# Reshaping a helical minibinder against a cyanobacterial acetyltransferase

The starting design was a 64-residue minibinder that laid its second helix across L-methionine sulfoximine/L-methionine sulfone acetyltransferase from Cyanobacteriota.

Target sequence: MDSRDLADASISVRPSKRQDYSAVASIYNQAIATGGMTFHEQELSAGYIQRWVEGFCDRESLLVLVYNDQILGWGVVKRYSDRTGYRFCCETSIYLDSAETGKGYGSILQKALLQKAVELNYHHVVLKIVASNQGSIRFHEQFGFETVGIQEEIGFTHGRWHDVAIMQLILPAH

Starting binder: MTDEEYEEELEEIMKEIRKKLEEAKEKDEDSEEVKKLKRALLLTNFKYVDVEMRILEKEAAKKQ

Modelled complex:
Amino acid sequence: MDSRDLADASISVRPSKRQDYSAVASIYNQAIATGGMTFHEQELSAGYIQRWVEGFCDRESLLVLVYNDQILGWGVVKRYSDRTGYRFCCETSIYLDSAETGKGYGSILQKALLQKAVELNYHHVVLKIVASNQGSIRFHEQFGFETVGIQEEIGFTHGRWHDVAIMQLILPAH
Amino acid sequence: MTDEEYEEELEEIMKEIRKKLEEAKEKDEDSEEVKKLKRALLLTNFKYVDVEMRILEKEAAKKQ
């Protein structure tokens, strides 16, 4: 039992639970509202998140960053493709509450997400970032991700075309 | 060494790794040296995150 130091034990990353899904949706909806961060345009519900997670296999996971019982961010690791040759490739995404960026929380969540990918026996991580989001690109470069290509004008939201950067990372062996 | 001092040390280590990585990529981007440096950068960043987490937890405790 650990109730002695609420603040000292308060920052953690864990698999999501049903009770987290409204916060997960809320954080994602901030990215939708901002524009140029995701290509979803309609707000998501907790029910949408629940159905999404219910479709996961045992090598997919939605993780949440928890601080003082509040969800400050989330990340997901998903299989890249159903084709067997891709079984060691995953795709990841990471989102933080907009009020909580620039405080080191993203790095905590990213480390946990990449460790989960190693634990799930992945070798290659791929991700997609709207190219104008240079902060996210630099954040991922800090962890050794590299841009391998730019998909020009692949998305259209908020009245404009957007490019997407494809980035990759080769994970260390076990 | 304080966590803050260790954080600064890790920042300098990562800066040096990035410099060596750029130099190695100029020679041969597919080399084993490039792969080794990428792994070192990732693992050093993991240590850096651990230190940052300890610093954040100490700051949170002070606000209680």

At the center, the binder's Phe46 and Val49 rested on a largely nonpolar target patch that included Phe143, and its Asp50 formed a salt bridge with target Lys111. One end of the helix lay near target Glu146 and Pro172, the other near Ile11 and Tyr67. The first helix added polar contacts through Arg18 and Lys25.

All structures and outcomes here were computed, with changes in binding taken from a structure prediction model's rating of each interface. Every round made one substitution in the template, the best design up to that point.

## Along the second helix

The first round put arginine in place of the binder's Asp50, and the modelled interaction became far weaker. The salt bridge to target Lys111 gave way to a variant that the model could not place reliably. Repulsion between two positive side chains was a plausible contributor, and Asp50 stayed.

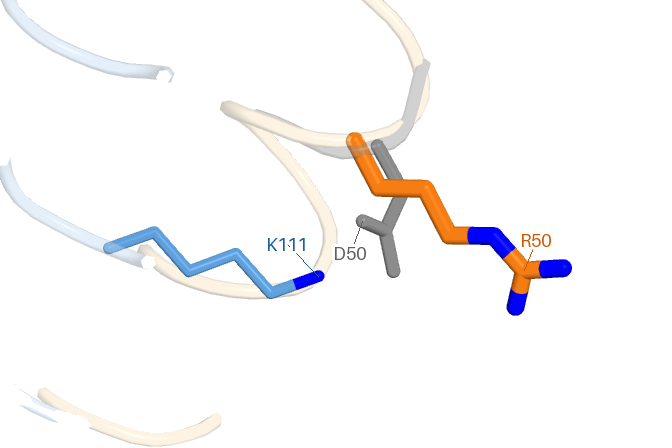
Arginine (orange) replacing Asp50 (gray) near target Lys111 (blue), with the variant overlaid on the earlier design's pose. Only one of the repeated predictions is pictured each time, with dashes for its possible hydrogen bonds; the discussion ignores those that don't recur across predictions.

Lysine in place of Met53 gave a much better predicted binder. Methionine had lain against target Ile11 and Ile108. Lysine kept both contacts and added a hydrogen bond to the Ile11 backbone, apparently because its hydrocarbon stem could pack while its amino tip served as a donor. This variant became the template.

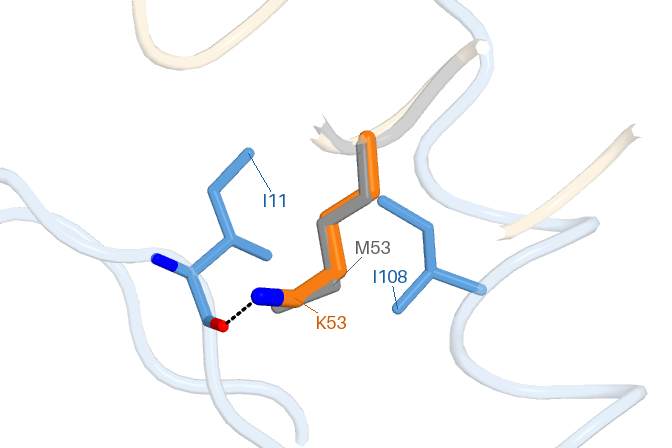
Lysine replacing Met53, with target Ile11 and Ile108.

With arginine in place of Lys38, the design was inferior by the score. Arginine preserved the salt bridge to target Glu146 and also packed against that residue, while binder Leu43 reached target Pro172. These added contacts did not explain the decline. Lysine was retained.

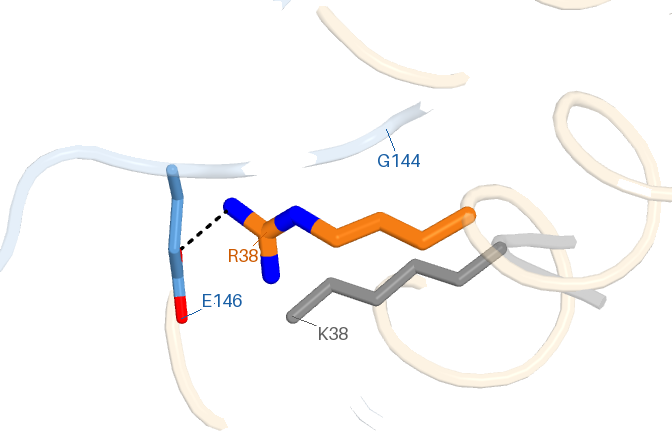
Arginine replacing Lys38, with target Gly144 and Glu146.

## Around target Ile11, Tyr67 and Lys111

Isoleucine in place of Leu56 left predicted binding essentially unchanged. Leucine had touched target Ile11, Gly104 and Tyr105, whereas its isomer touched only Ile11. The other two contacts therefore seemed dispensable, but the template kept its leucine.

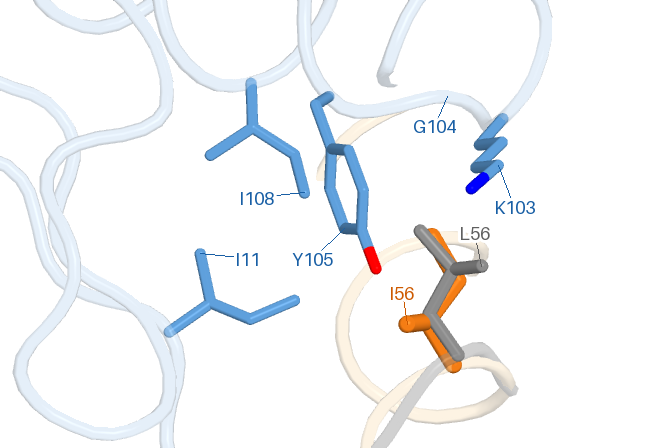
Isoleucine replacing Leu56, with target Ile11, Gly104, Tyr105 and nearby residues.

The next round tried isoleucine in place of Ala60, which scored about level with the template. The larger side chain kept target Tyr67 and reached Ala9, and binder Gln64 gained a hydrogen bond to Tyr67. Meanwhile, binder Leu42 lost target Phe143 and binder Leu56 lost target Gly104. Gains and losses may have cancelled, and the substitution was not adopted.

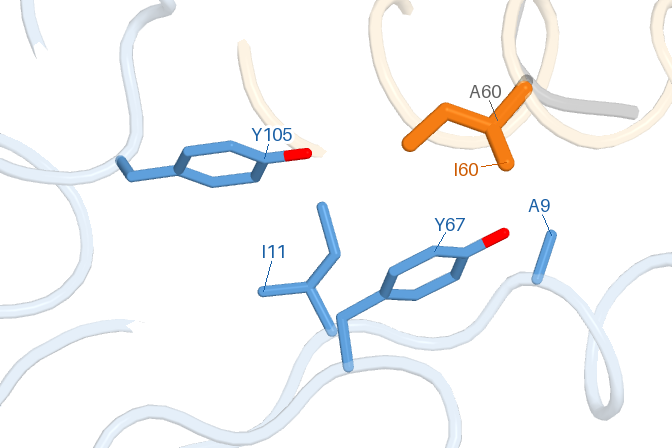
Isoleucine replacing Ala60, with target Ala9, Ile11, Tyr67 and Tyr105.

Glutamine in place of Asp50 made the design far less likely to bind, by the model. As with arginine, no dependable pose emerged. Because glutamine is neutral, repulsion could not account for both results. The likelier common cause was removal of the carboxylate that paired with target Lys111, so aspartate remained.

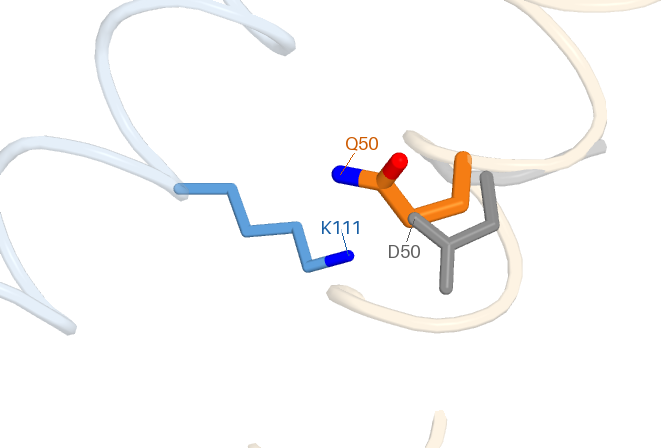
Glutamine replacing Asp50 near target Lys111, with the variant overlaid on the earlier design's pose.

Threonine in place of Leu56 produced a much poorer predicted binder and was discarded. Of leucine's three partners it kept only target Ile11, just as isoleucine had, so the lost contacts alone could not explain the drop. Threonine is smaller and carries a hydroxyl, which suggested that this position needed nonpolar bulk.

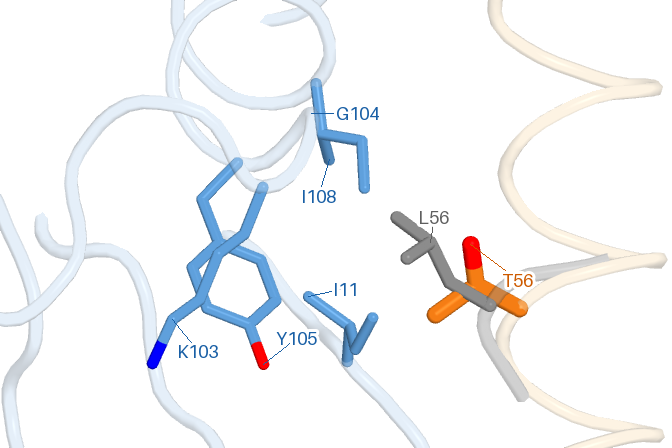
Threonine replacing Leu56, with target Ile11, Gly104, Tyr105 and nearby residues.

## Beside target Pro172 and Glu146

When aspartate was put in place of Arg39, the modelled interaction grew stronger. Both residues lay against target Pro172, and the hydrogen bond from binder Arg18 to the target Gln142 backbone disappeared, so the contacts offered no clear reason. A shorter, negative side chain may have suited the local surroundings better. Asp39 joined Lys53 in the template.

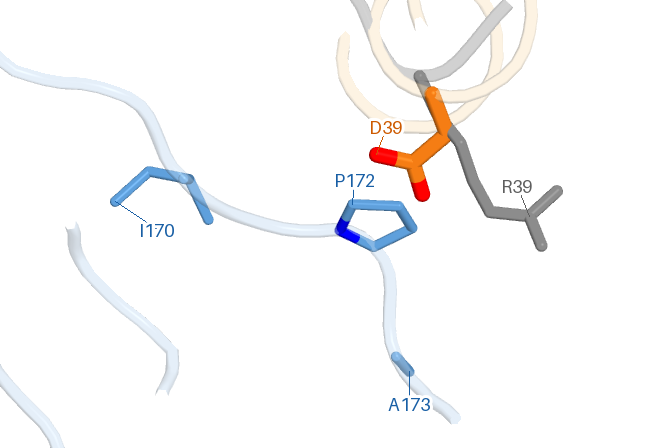
Aspartate replacing Arg39, with target Ile170, Pro172 and Ala173.

On this new template, arginine in place of Lys38 was again inferior by the score. The salt bridge to target Glu146 persisted, binder Arg18 regained its hydrogen bond and packed against target Gln142, and binder Leu42 reached target Leu169. In both settings, then, extra contacts accompanied an unexplained decline, and Lys38 stayed.

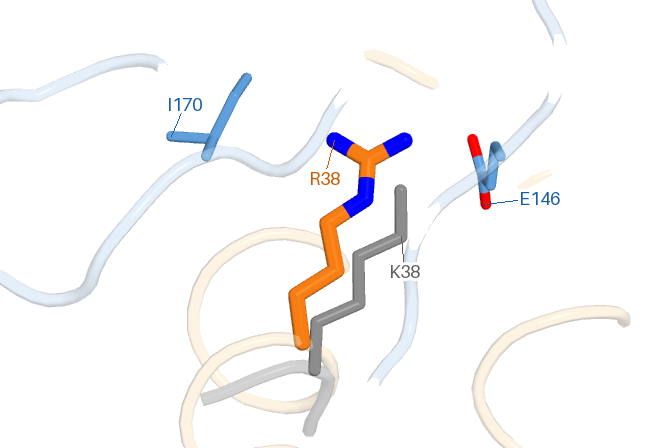
Arginine replacing Lys38, with target Glu146 and Ile170.

## The Ile11 region, the Phe143 edge and the first helix

Alanine in place of Glu57 sharply weakened the modelled interaction. Glutamate had lain along target Ser10 and Ile11 and hydrogen-bonded to the Ile11 backbone, while alanine merely grazed Ala9. A methyl group has neither the reach nor a hydrogen-bond acceptor, which probably explained the loss. The template kept Glu57.

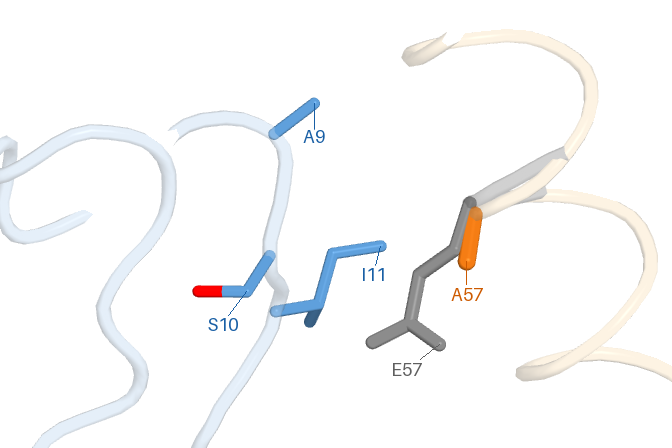
Alanine replacing Glu57, with target Ala9, Ser10 and Ile11.

With phenylalanine in place of Asn45, the design was about as likely to bind as before, by the model. Asparagine by then only brushed target Gln142 and Phe143, and the ring settled against both. However, binder Phe46 lost target Gln115 and binder Val49 lost target Phe143. The added bulk seemed to redistribute the packing, and it was not carried forward.

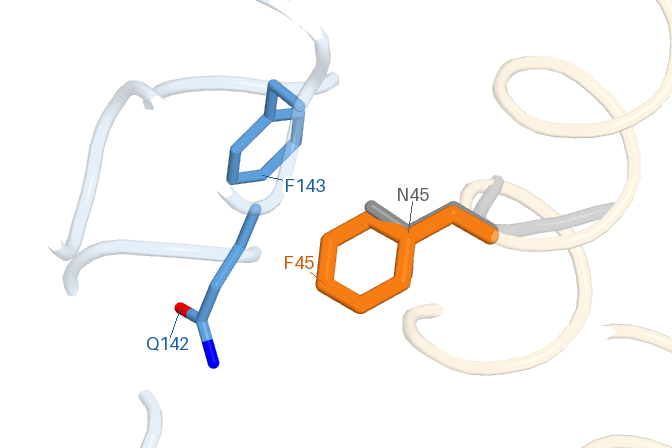
Phenylalanine replacing Asn45, with target Gln142 and Phe143.

Arginine in place of Lys19 made no appreciable difference to the score. Neither side chain at this first-helix position held a lasting contact with the target, and the charge was conserved. The template was left as it was.

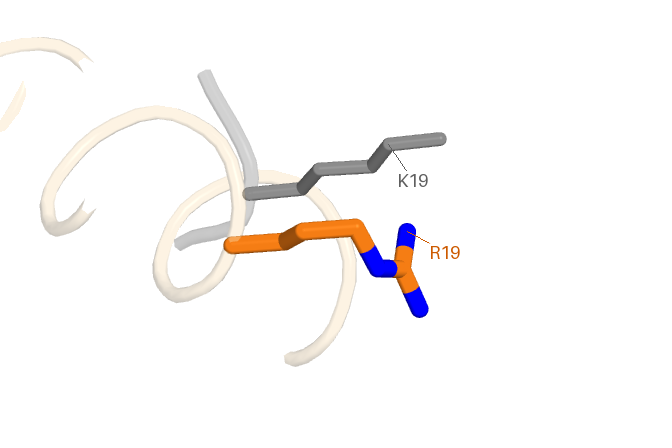
Arginine replacing Lys19, with no target residue close enough to draw.

Leucine in place of Ala60 yielded a better predicted binder. Alanine had touched only target Tyr67, whereas leucine spanned Tyr67 and Ile11. Isoleucine, of equal size, had reached Ala9 instead and brought no gain, so shape appeared to matter. Leucine branches farther from the backbone, which may have let it meet Ile11. Leu60 entered the template.

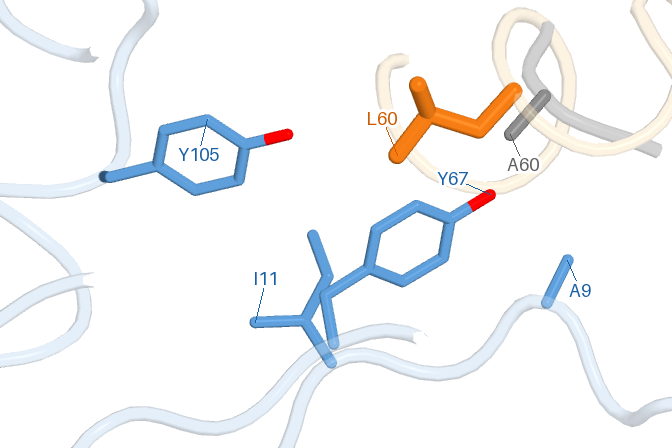
Leucine replacing Ala60, with target Ala9, Ile11, Tyr67 and Tyr105.

## Target Ile108 and the central patch

The design with leucine in place of Lys53 was far inferior by the score. Leucine still packed against target Ile11 and Ile108, and binder Asn45 gained contact with target Phe143, but the hydrogen bond to the Ile11 backbone was gone. Both nonpolar residues seen here, methionine and leucine, had fared much worse than lysine, pointing to the value of its charged donor. Lys53 stayed.

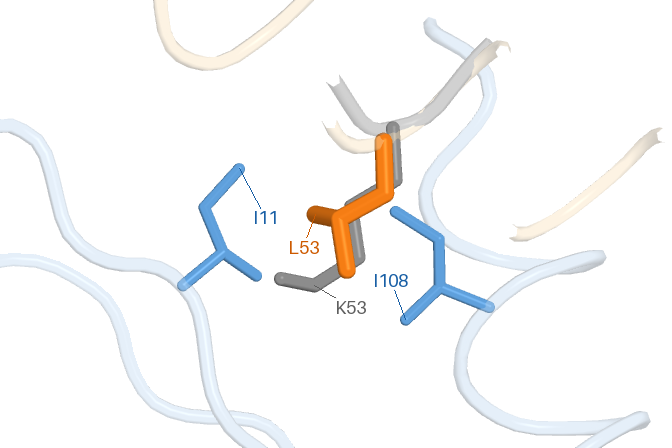
Leucine replacing Lys53, with target Ile11 and Ile108.

Glutamate in place of Phe46 left the design much less likely to bind, by the model. The ring had nestled among target Lys111, Leu114, Gln115 and Phe143, and glutamate kept only Lys111. The binder shifted, its Leu42 losing target Phe143 and its Glu57 losing target Ser10. Even with a lysine nearby, a carboxylate seemed ill suited to this largely nonpolar patch, and it was set aside.

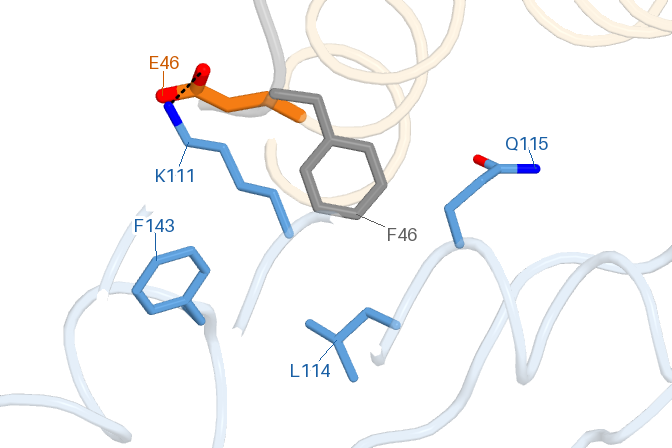
Glutamate replacing Phe46, with target Lys111, Leu114, Gln115 and Phe143.

Tyrosine in place of Phe46 was an equivalent predicted binder. It lost target Leu114 but held Lys111, Gln115 and Phe143. The aromatic ring was probably the important feature, with the hydroxyl tolerated. Phenylalanine remained.

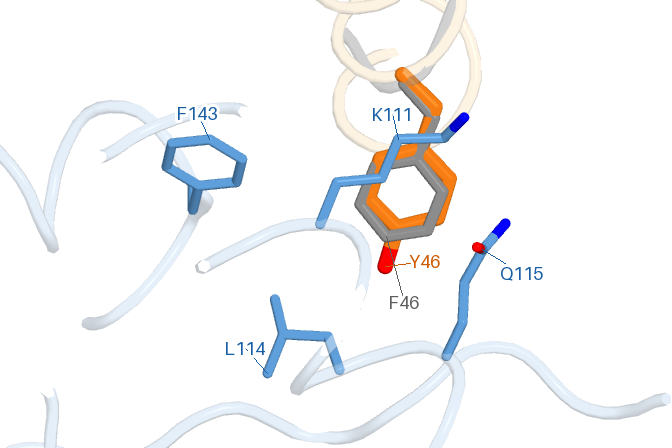
Tyrosine replacing Phe46, with target Lys111, Leu114, Gln115 and Phe143.

## What this target wants from a binder

The best design carried Asp39, Lys53 and Leu60. It was a far better predicted binder than the starting design, and its interface was modelled with confidence.

Final binder: MTDEEYEEELEEIMKEIRKKLEEAKEKDEDSEEVKKLKDALLLTNFKYVDVEKRILEKELAKKQ

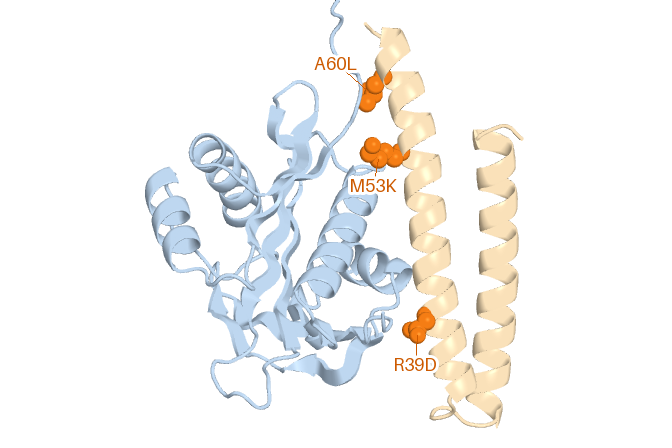
The final complex, with the target pale blue, the binder pale orange and the side chains that differ from the start as orange spheres.

At the center, the predictions favored an aromatic ring at binder position 46, against target Phe143, and aspartate at 50, paired with target Lys111. Leu42 and Val49 packed alongside but were never varied. Around target Ile11, the predictions favored two kinds of contact: backbone hydrogen bonds from Lys53 and Glu57, and nonpolar cover from leucine or isoleucine at 56 and leucine at 60. At the other end of the helix, they preferred lysine to arginine at 38, facing target Glu146, and aspartate to arginine at 39.

The substitutions to avoid, by the model, were those that put a charge in place of the ring at 46, removed the acid at 50, made 53 purely nonpolar, made 56 small and polar, or cut 57 back to alanine. Extra contacts alone were no reliable sign of stronger predicted binding.